How does a binder grip a mostly helical surface on which greasy side chains lie among charged ones? Covering the former sheds water profitably, while covering the latter costs energy unless a polar partner is supplied. That is the problem posed by this arsenate reductase from an unclassified Psychromonas. All structures and binding effects here are predicted by computation, and none has been measured.

The target sequence is: MSRSSSLNVLFLCTGNSCRSQMAEGFANELKIPNVNFFSAGTEPQELNEIAVSVMQEVEIDISKHRSKTPLELGDIKFDFVFTVCDSANKACPAYFNDSTVICHLFDDPPFMAKGLNDTQDIMNCYRYVRDEIGVWIVALSNSILSENQRVLSQS

The starting binder is a nanobody: QVQLQESGGGLVQAGDSLRLSCAASGRTDDIDVMGWFRQAPGKEREFVAASVFVAYYADSVKGRFTISRNNAKNTVYLQMNSLKPEDTAVYYCVADAPSLDFSIYRPEDYAYWGQGTQVTVSS

Predicted complex (target, then binder):
């Protein structure tokens, strides 16, 4: 019997304004067949305009993305949940008992930029985290998601 | 497996430019990272540059070296400008299909290595 050929993957952070949105943006750009990527936040905040700007620099448009809670995504069963900040990692077990939950923390660009006045110095905080997330998304697709997609697609 | 072949090394004067090339052949379907390490005599291998979604550079080469990639040819290039005697080394092409614990900066994390091409910069 064939199972669903699609995997559902959630990137979870606190605000869903920066790191998880960048992760969703990169993941969607890989165009992996039969994998659906989502992002959410435990305490949603407005989409960060600097995050949008630095993603546009690598030609990935996240300007239409929306910040939302996991509940606002509806009754999606997630195969994988990646917590990308510490507070989301602590909250995650309460939300996702049936999912494989993996923690991979990234620095918080707004926090890194606190006290900086120069626009380029501020943007470099976001670029640094963007680039770490980009390498991570490639690794993710090659290791866990690709292996699980191959296994699930076998009859 | 994957084979990597470097070319473009040589002897140049300080201030000159060189362009290195590296072509990947074999099972290249899963190659997502290509880059360059170098090893000077008596030193450890050190990271130079890598290409993923964006380019990454060692601090010592930022502003002087540019990595670029032609995915259709599975080829990566390293344009090296304003060369210094400190850039003298064997330059190795590297490639991988990264796992989740992969670091672009660690030589031991790369599965595929070329044989190296010598770059010598005289003063």
């Amino acid at each position: 019997m064939s199972r669903s050929s699609s995997l559902n993957v959630l990137f979870l952070c606190t605000g869903n304004s920066c790191r998880s949105q960048m992760a969703e943006g990169f993941a969607n750009e890989l165009k992996i067949p039969n994998v659906n990527f989502f992002s959410a936040g435990t305490e949603p905040q407005e989409l960060n305009e600097i995050a949008v700007s630095v993603m546009q620099e690598v030609e990935i448009d996240i300007s239409k993305h929306r910040s939302k809670t996991p509940l606002e995504l509806g009754d999606i069963k997630f195969d994988f949940v990646f917590t990308v900040c510490d507070s989301a990692n602590k909250a995650c077990p309460a939300y996702f008992n049936d999912s494989t939950v993996i923690c991979h923390l990234f620095d918080d660009p707004p926090f890194m930029a606190k006290g900086l006045n120069d626009t380029q110095d501020i943007m470099n905080c976001y670029r640094y985290v963007r680039d770490e997330i980009g390498v991570w998304i490639v690794a993710l697709s090659n290791s866990i998601l690709s292996e699980n997609q191959r296994v699930l697609s076998q009859s | 497996q994957v084979q990597l072949q470097e070319s473009g090394g040589g002897l140049v004067q300080a201030g000159d430019s060189l362009r290195l090339s590296c072509a990947a052949s074999g099972r290249t379907d899963d190659i997502d990272v290509m880059g360059w390490f170098r090893q000077a005599p008596g030193k450890e291998r050190e990271f130079v540059a890598a290409s993923v979604f964006v380019a990454y550079y060692a601090d010592s080469v930022k502003g002087r070296f540019t990595i670029s990639r032609n995915n259709a040819k599975n080829t990566v290039y390293l344009q090296m400008n304003s060369l210094k005697p400190e850039d003298t080394a064997v330059y190795y092409c590297v490639a991988d299909a990264p796992s989740l614990d992969f670091s672009i900066y660690r030589p031991e994390d790369y599965a595929y290595w070329g044989q190296g091409t010598q770059v010598t910069v005289s003063s």

Numbering runs sequentially along each chain, without an antibody scheme. Initially, the binder's CDR1 loop meets target Val138 and Asn142, CDR2 spreads from target Phe26 to Val138, and CDR3 lies against target Val135, Val138, Ala139 and Leu140. Every mutation is in the binder, and each variant is made from, and compared with, the best design so far, the incumbent.

What does p.Asp32Gly + p.Ala97Pro do? The modelled interaction gets far weaker. Binder Asp32 packs against target Val138 and hydrogen-bonds to Asn142, which binder Ala97 only grazes, but the variant has no reliable pose. Glycine removes a side chain and proline restricts the backbone, so either could disturb the loops.

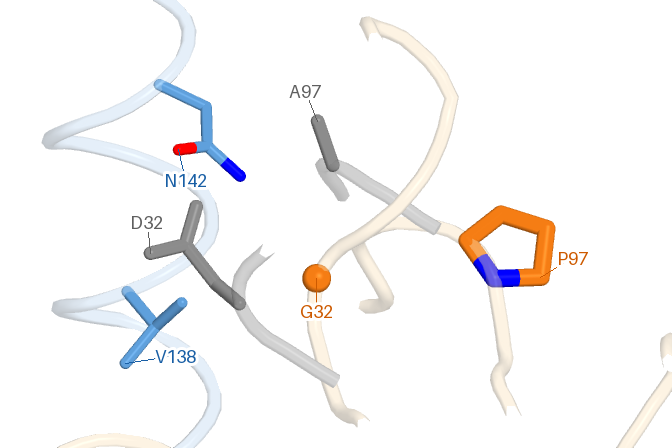
p.Asp32Gly + p.Ala97Pro near target Val138 and Asn142, with old side chains gray, new ones orange and target residues blue. Dashes in these pictures mark polar contacts in a single prediction; only those that persist from model to model count as bonds in the text.

Does p.Asp30Ala matter? Predicted binding hardly changes. Neither aspartate nor alanine at this CDR1 position keeps steady contact with the target, so the charge appears dispensable. The starting design remains the incumbent.

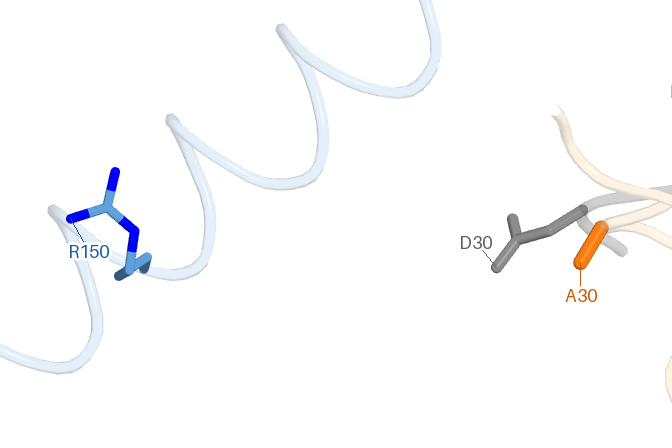
p.Asp30Ala, with target Arg150 drawn.

What about p.Ala97Val? It is computed to be roughly neutral and is not kept. The larger side chain turns a glancing touch on target Asn142 into real packing, but carbon laid against a polar amide may earn little.

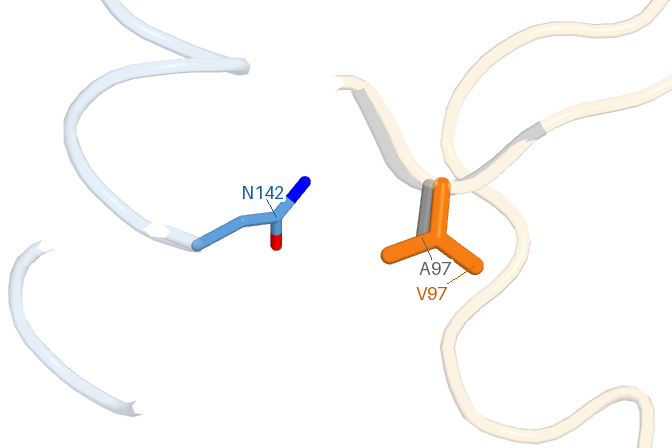
p.Ala97Val beside target Asn142.

How does p.Asp59Asn + p.Ile104Leu fare? The pair is predicted to stabilize the complex greatly and becomes the incumbent. In CDR2, Asn59 brushes target Asn124, where aspartate had no steady contact. In CDR3, Leu104 keeps isoleucine's packing on target Val135 and adds Asp131.

Elsewhere, binder Pro98 shifts from target Val138 to Val135, and framework Lys62 gains a salt bridge to target Glu57, though it also nears the like-charged Arg130. Losing a negative charge may suit this acid-rich region, and leucine's branching may fit better, but the credit cannot be divided.

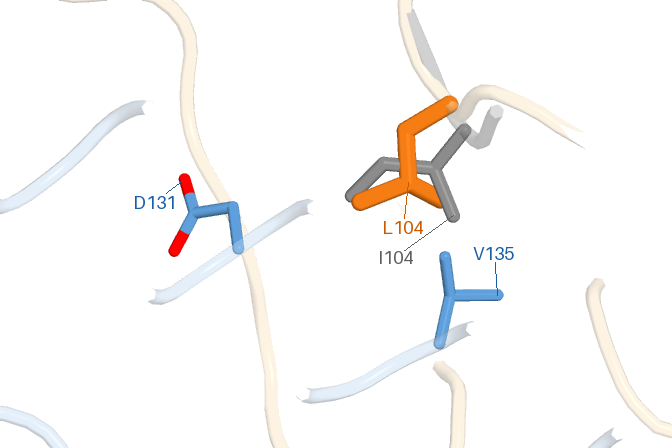
p.Ile104Leu with target Asp131 and Val135, the old binder laid onto the new pose.

What follows from p.Pro98Gly? It is expected to hurt. Proline rests on target Val135, whereas glycine merely skims Ala139. Binder Tyr56 picks up Val135, but binder Asp32 loses Val138 and Leu104 loses Asp131. The proline ring probably supplies both a nonpolar surface and stiffness for CDR3.

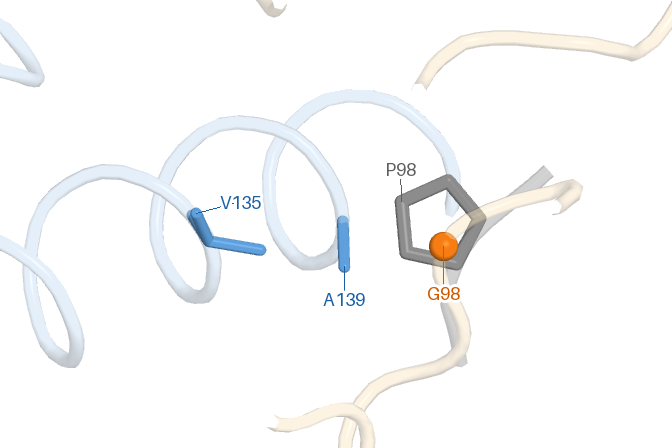
p.Pro98Gly near target Val135 and Ala139.

What is the effect of p.Asn59Asp + p.Leu100Asp? It is computed to be highly unfavorable, with no dependable pose. Binder Asn59 only brushes target Asn124, while Leu100 nestles against target Trp136, Ala139 and Leu140. A carboxylate would be costly to bury in that hydrophobic patch, although restoring Asp59 may share the blame.

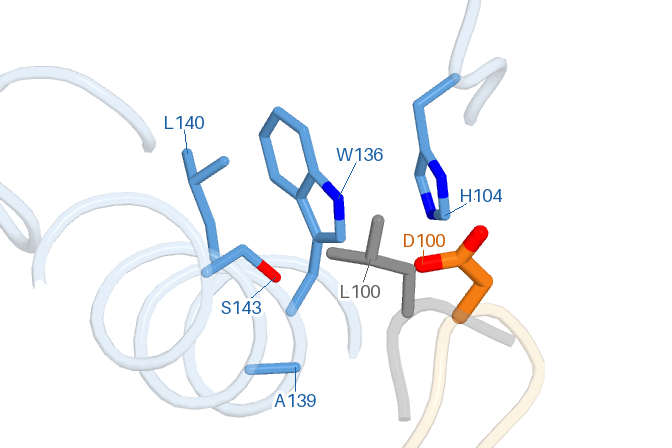
p.Leu100Asp with target His104, Trp136, Ala139, Leu140 and Ser143.

Where does p.Val33Arg lead? It is predicted to destabilize the complex severely. This CDR1 valine makes only faint contact with target Val135, yet with arginine no credible pose emerges. A long, charged side chain may find neither room nor a partner here.

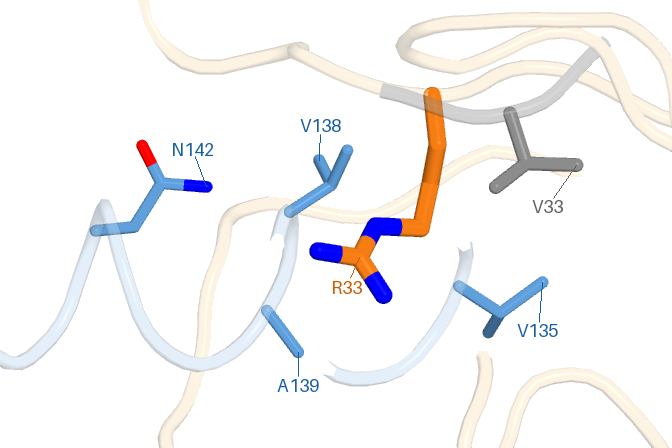
p.Val33Arg near target Val135, Val138, Ala139 and Asn142.

How about p.Ser99Asp + p.Phe102Val? The modelled interaction weakens sharply, and the binder's placement becomes uncertain. In the incumbent's CDR3, Ser99 grazes target Ala139 and Phe102 covers target Val135. The variant brings charge toward one nonpolar residue and shrinks the cover over the other, and either could be responsible.

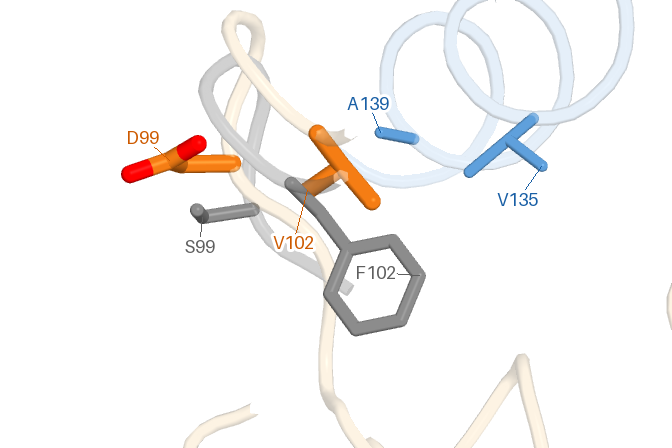
p.Ser99Asp + p.Phe102Val with target Val135 and Ala139.

What comes of p.Phe53Leu? It is expected to help, and this variant takes over as incumbent. The CDR2 phenylalanine packs on target Glu29 and Leu30; leucine keeps Glu29 but gives up Leu30, and binder Leu104 loses target Asp131. These losses do not explain the gain, though a smaller, more flexible side chain may settle more easily against the helix.

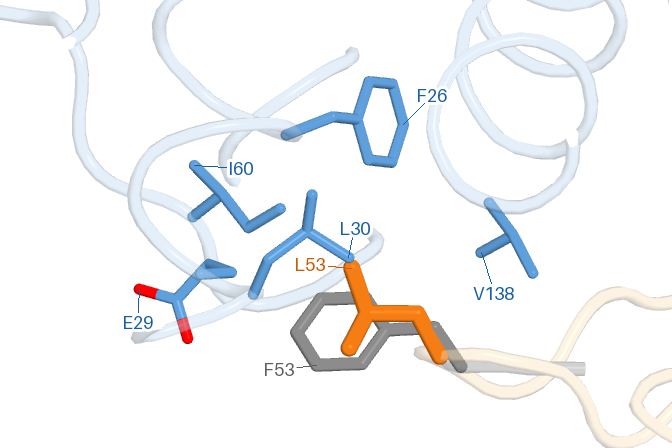
p.Phe53Leu among target Phe26, Glu29, Leu30, Ile60 and Val138.

And p.Leu104Phe? Predicted binding gets much weaker. Leucine packs on target Val135, while the phenylalanine variant finds no convincing pose. Since isoleucine and leucine both fit here, the space seems to accept a branched aliphatic group but not a broad, rigid ring.

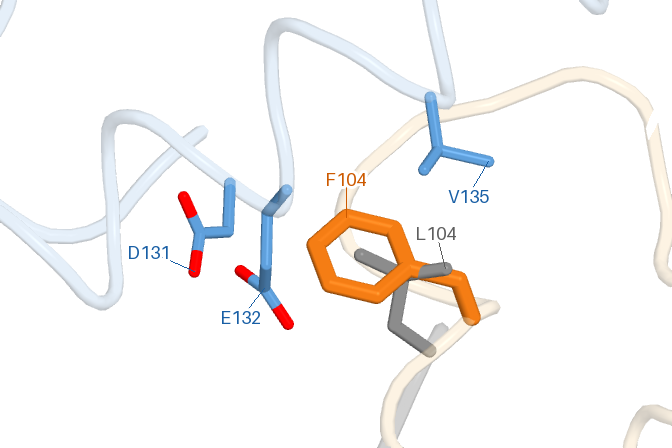
p.Leu104Phe with target Asp131, Glu132 and Val135, the variant laid onto the earlier design's pose.

What does p.Tyr56Gln bring? It is computed to be strongly unfavorable. Like the CDR2 tyrosine, glutamine packs on target Asp131, and it adds a hydrogen bond there, while binder Val52 gains target Val135. The contacts therefore do not account for the loss. Perhaps the flat ring covers the helix in a way that a flexible amide cannot.

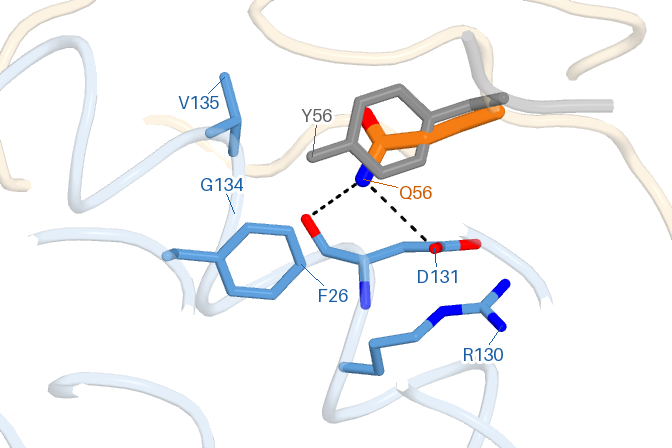
p.Tyr56Gln with target Phe26, Arg130, Asp131, Gly134 and Val135.

Does p.Asp32Glu make a difference? The modelled interaction stays about the same, and so does the incumbent. Glutamate keeps the packing on target Val138 but drops aspartate's hydrogen bond to Asn142, suggesting that this bond is worth little.

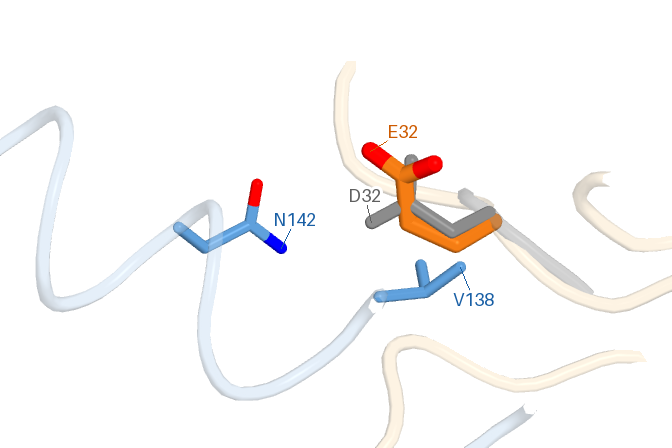
p.Asp32Glu beside target Val138 and Asn142.

How is p.Ser99Leu received? It is expected to hurt badly. Serine and leucine alike make only marginal contact with target Ala139, so the contacts offer no explanation. Together with the earlier aspartate variant, this hints that CDR3 needs a small residue here to keep its shape.

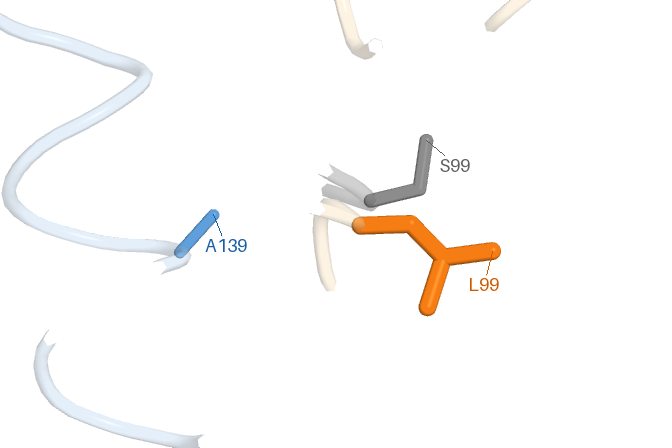
p.Ser99Leu beside target Ala139.

What happens with p.Val54Ser + p.Leu100Tyr? The prediction is a greatly destabilized complex with no trustworthy pose. In the incumbent, Val54 packs on target Val58, and Leu100 on target Trp136, Ala139 and Leu140. Serine removes nonpolar surface from one contact, while tyrosine adds bulk and a hydroxyl to the other. Their effects cannot be separated.

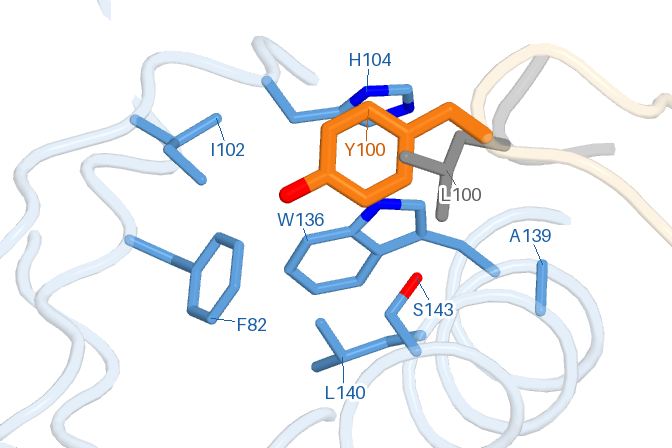
p.Leu100Tyr with target Phe82, Ile102, His104, Trp136, Ala139, Leu140 and Ser143.

What of p.Asn59Gln? The modelled interaction gets stronger, making this the new incumbent. Asparagine, which by now hydrogen-bonds to target Asn124, gives way to a longer amide that packs on target Arg127. Binder Lys62 is also no longer close to target Arg127 and Arg130, so relief of repulsion between positive charges plausibly contributes.

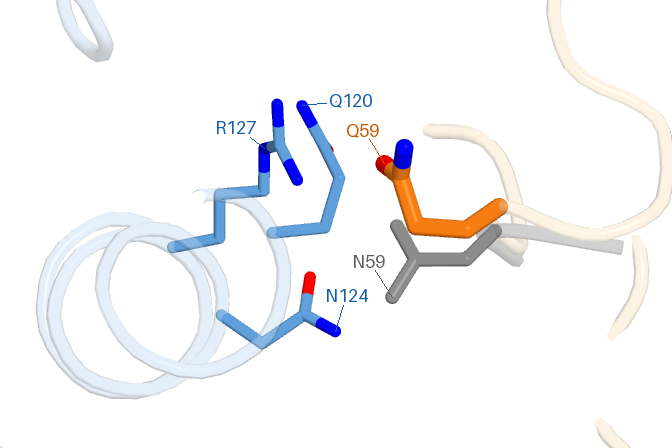
p.Asn59Gln with target Gln120, Asn124 and Arg127.

How does p.Tyr56Val turn out? It is predicted to destabilize the complex substantially, although valine still packs on target Asp131 as tyrosine does. With both a polar and a nonpolar replacement faring poorly, the likely requirement is the size and shape of the aromatic ring.

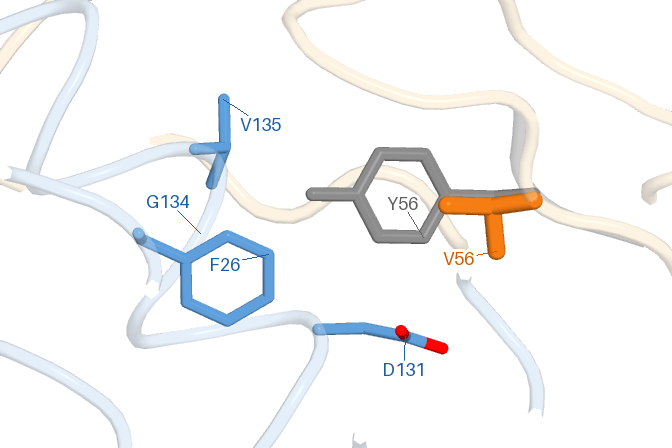
p.Tyr56Val with target Phe26, Asp131, Gly134 and Val135.

What does p.Asp32Glu do now that Gln59 is present? Its computed effect is negligible, and it is not adopted. This time glutamate retains both the packing on target Val138 and the hydrogen bond to Asn142, and also packs on Asn142. Predicted binding seems indifferent to these details.

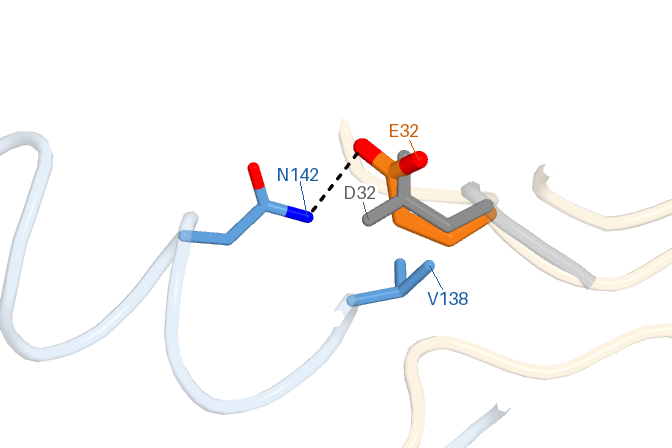
p.Asp32Glu in the Gln59 background, with target Val138 and Asn142.

The best design overall carries p.Phe53Leu + p.Asp59Gln + p.Ile104Leu. It has a confidently modelled interface and is predicted to bind far more strongly than the starting nanobody.

Its sequence is: QVQLQESGGGLVQAGDSLRLSCAASGRTDDIDVMGWFRQAPGKEREFVAASVLVAYYAQSVKGRFTISRNNAKNTVYLQMNSLKPEDTAVYYCVADAPSLDFSLYRPEDYAYWGQGTQVTVSS

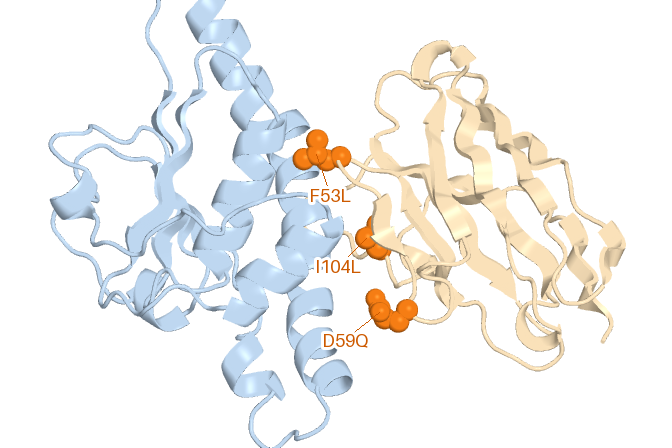
The whole final complex, with the target pale blue, the binder pale orange and side chains that differ from the start as orange spheres.

So what does this target want? The predictions favor closely fitted nonpolar cover for its helix around Val135. Binder Pro98, Phe102 and Leu104 converge on that valine, while Leu100 lies against target Trp136, Ala139 and Leu140 and makes a backbone hydrogen bond to His104. Binder Asp32 and Val52 cover target Val138, and Val54 meets Val58. The case for Val54, Leu100 and Phe102 rests on their contacts and on paired mutations only.

At binder position 53, leucine is preferred to phenylalanine against target Phe26 and Glu29. Position 56 favors tyrosine over target Asp131, to which binder Tyr105 hydrogen-bonds. Position 59 does best with neutral glutamine along target Arg127, while binder Lys62 pairs with target Glu57. Binder positions 30, 32 and 97 tolerate the modest single changes tried.

The predictions argue against arginine at binder position 33, glycine at 98, leucine at 99, phenylalanine at 104 and loss of the ring at 56, and more tentatively against acids at 99 and 100. Throughout, they appear to reward a good fit more than added contacts or hydrogen bonds.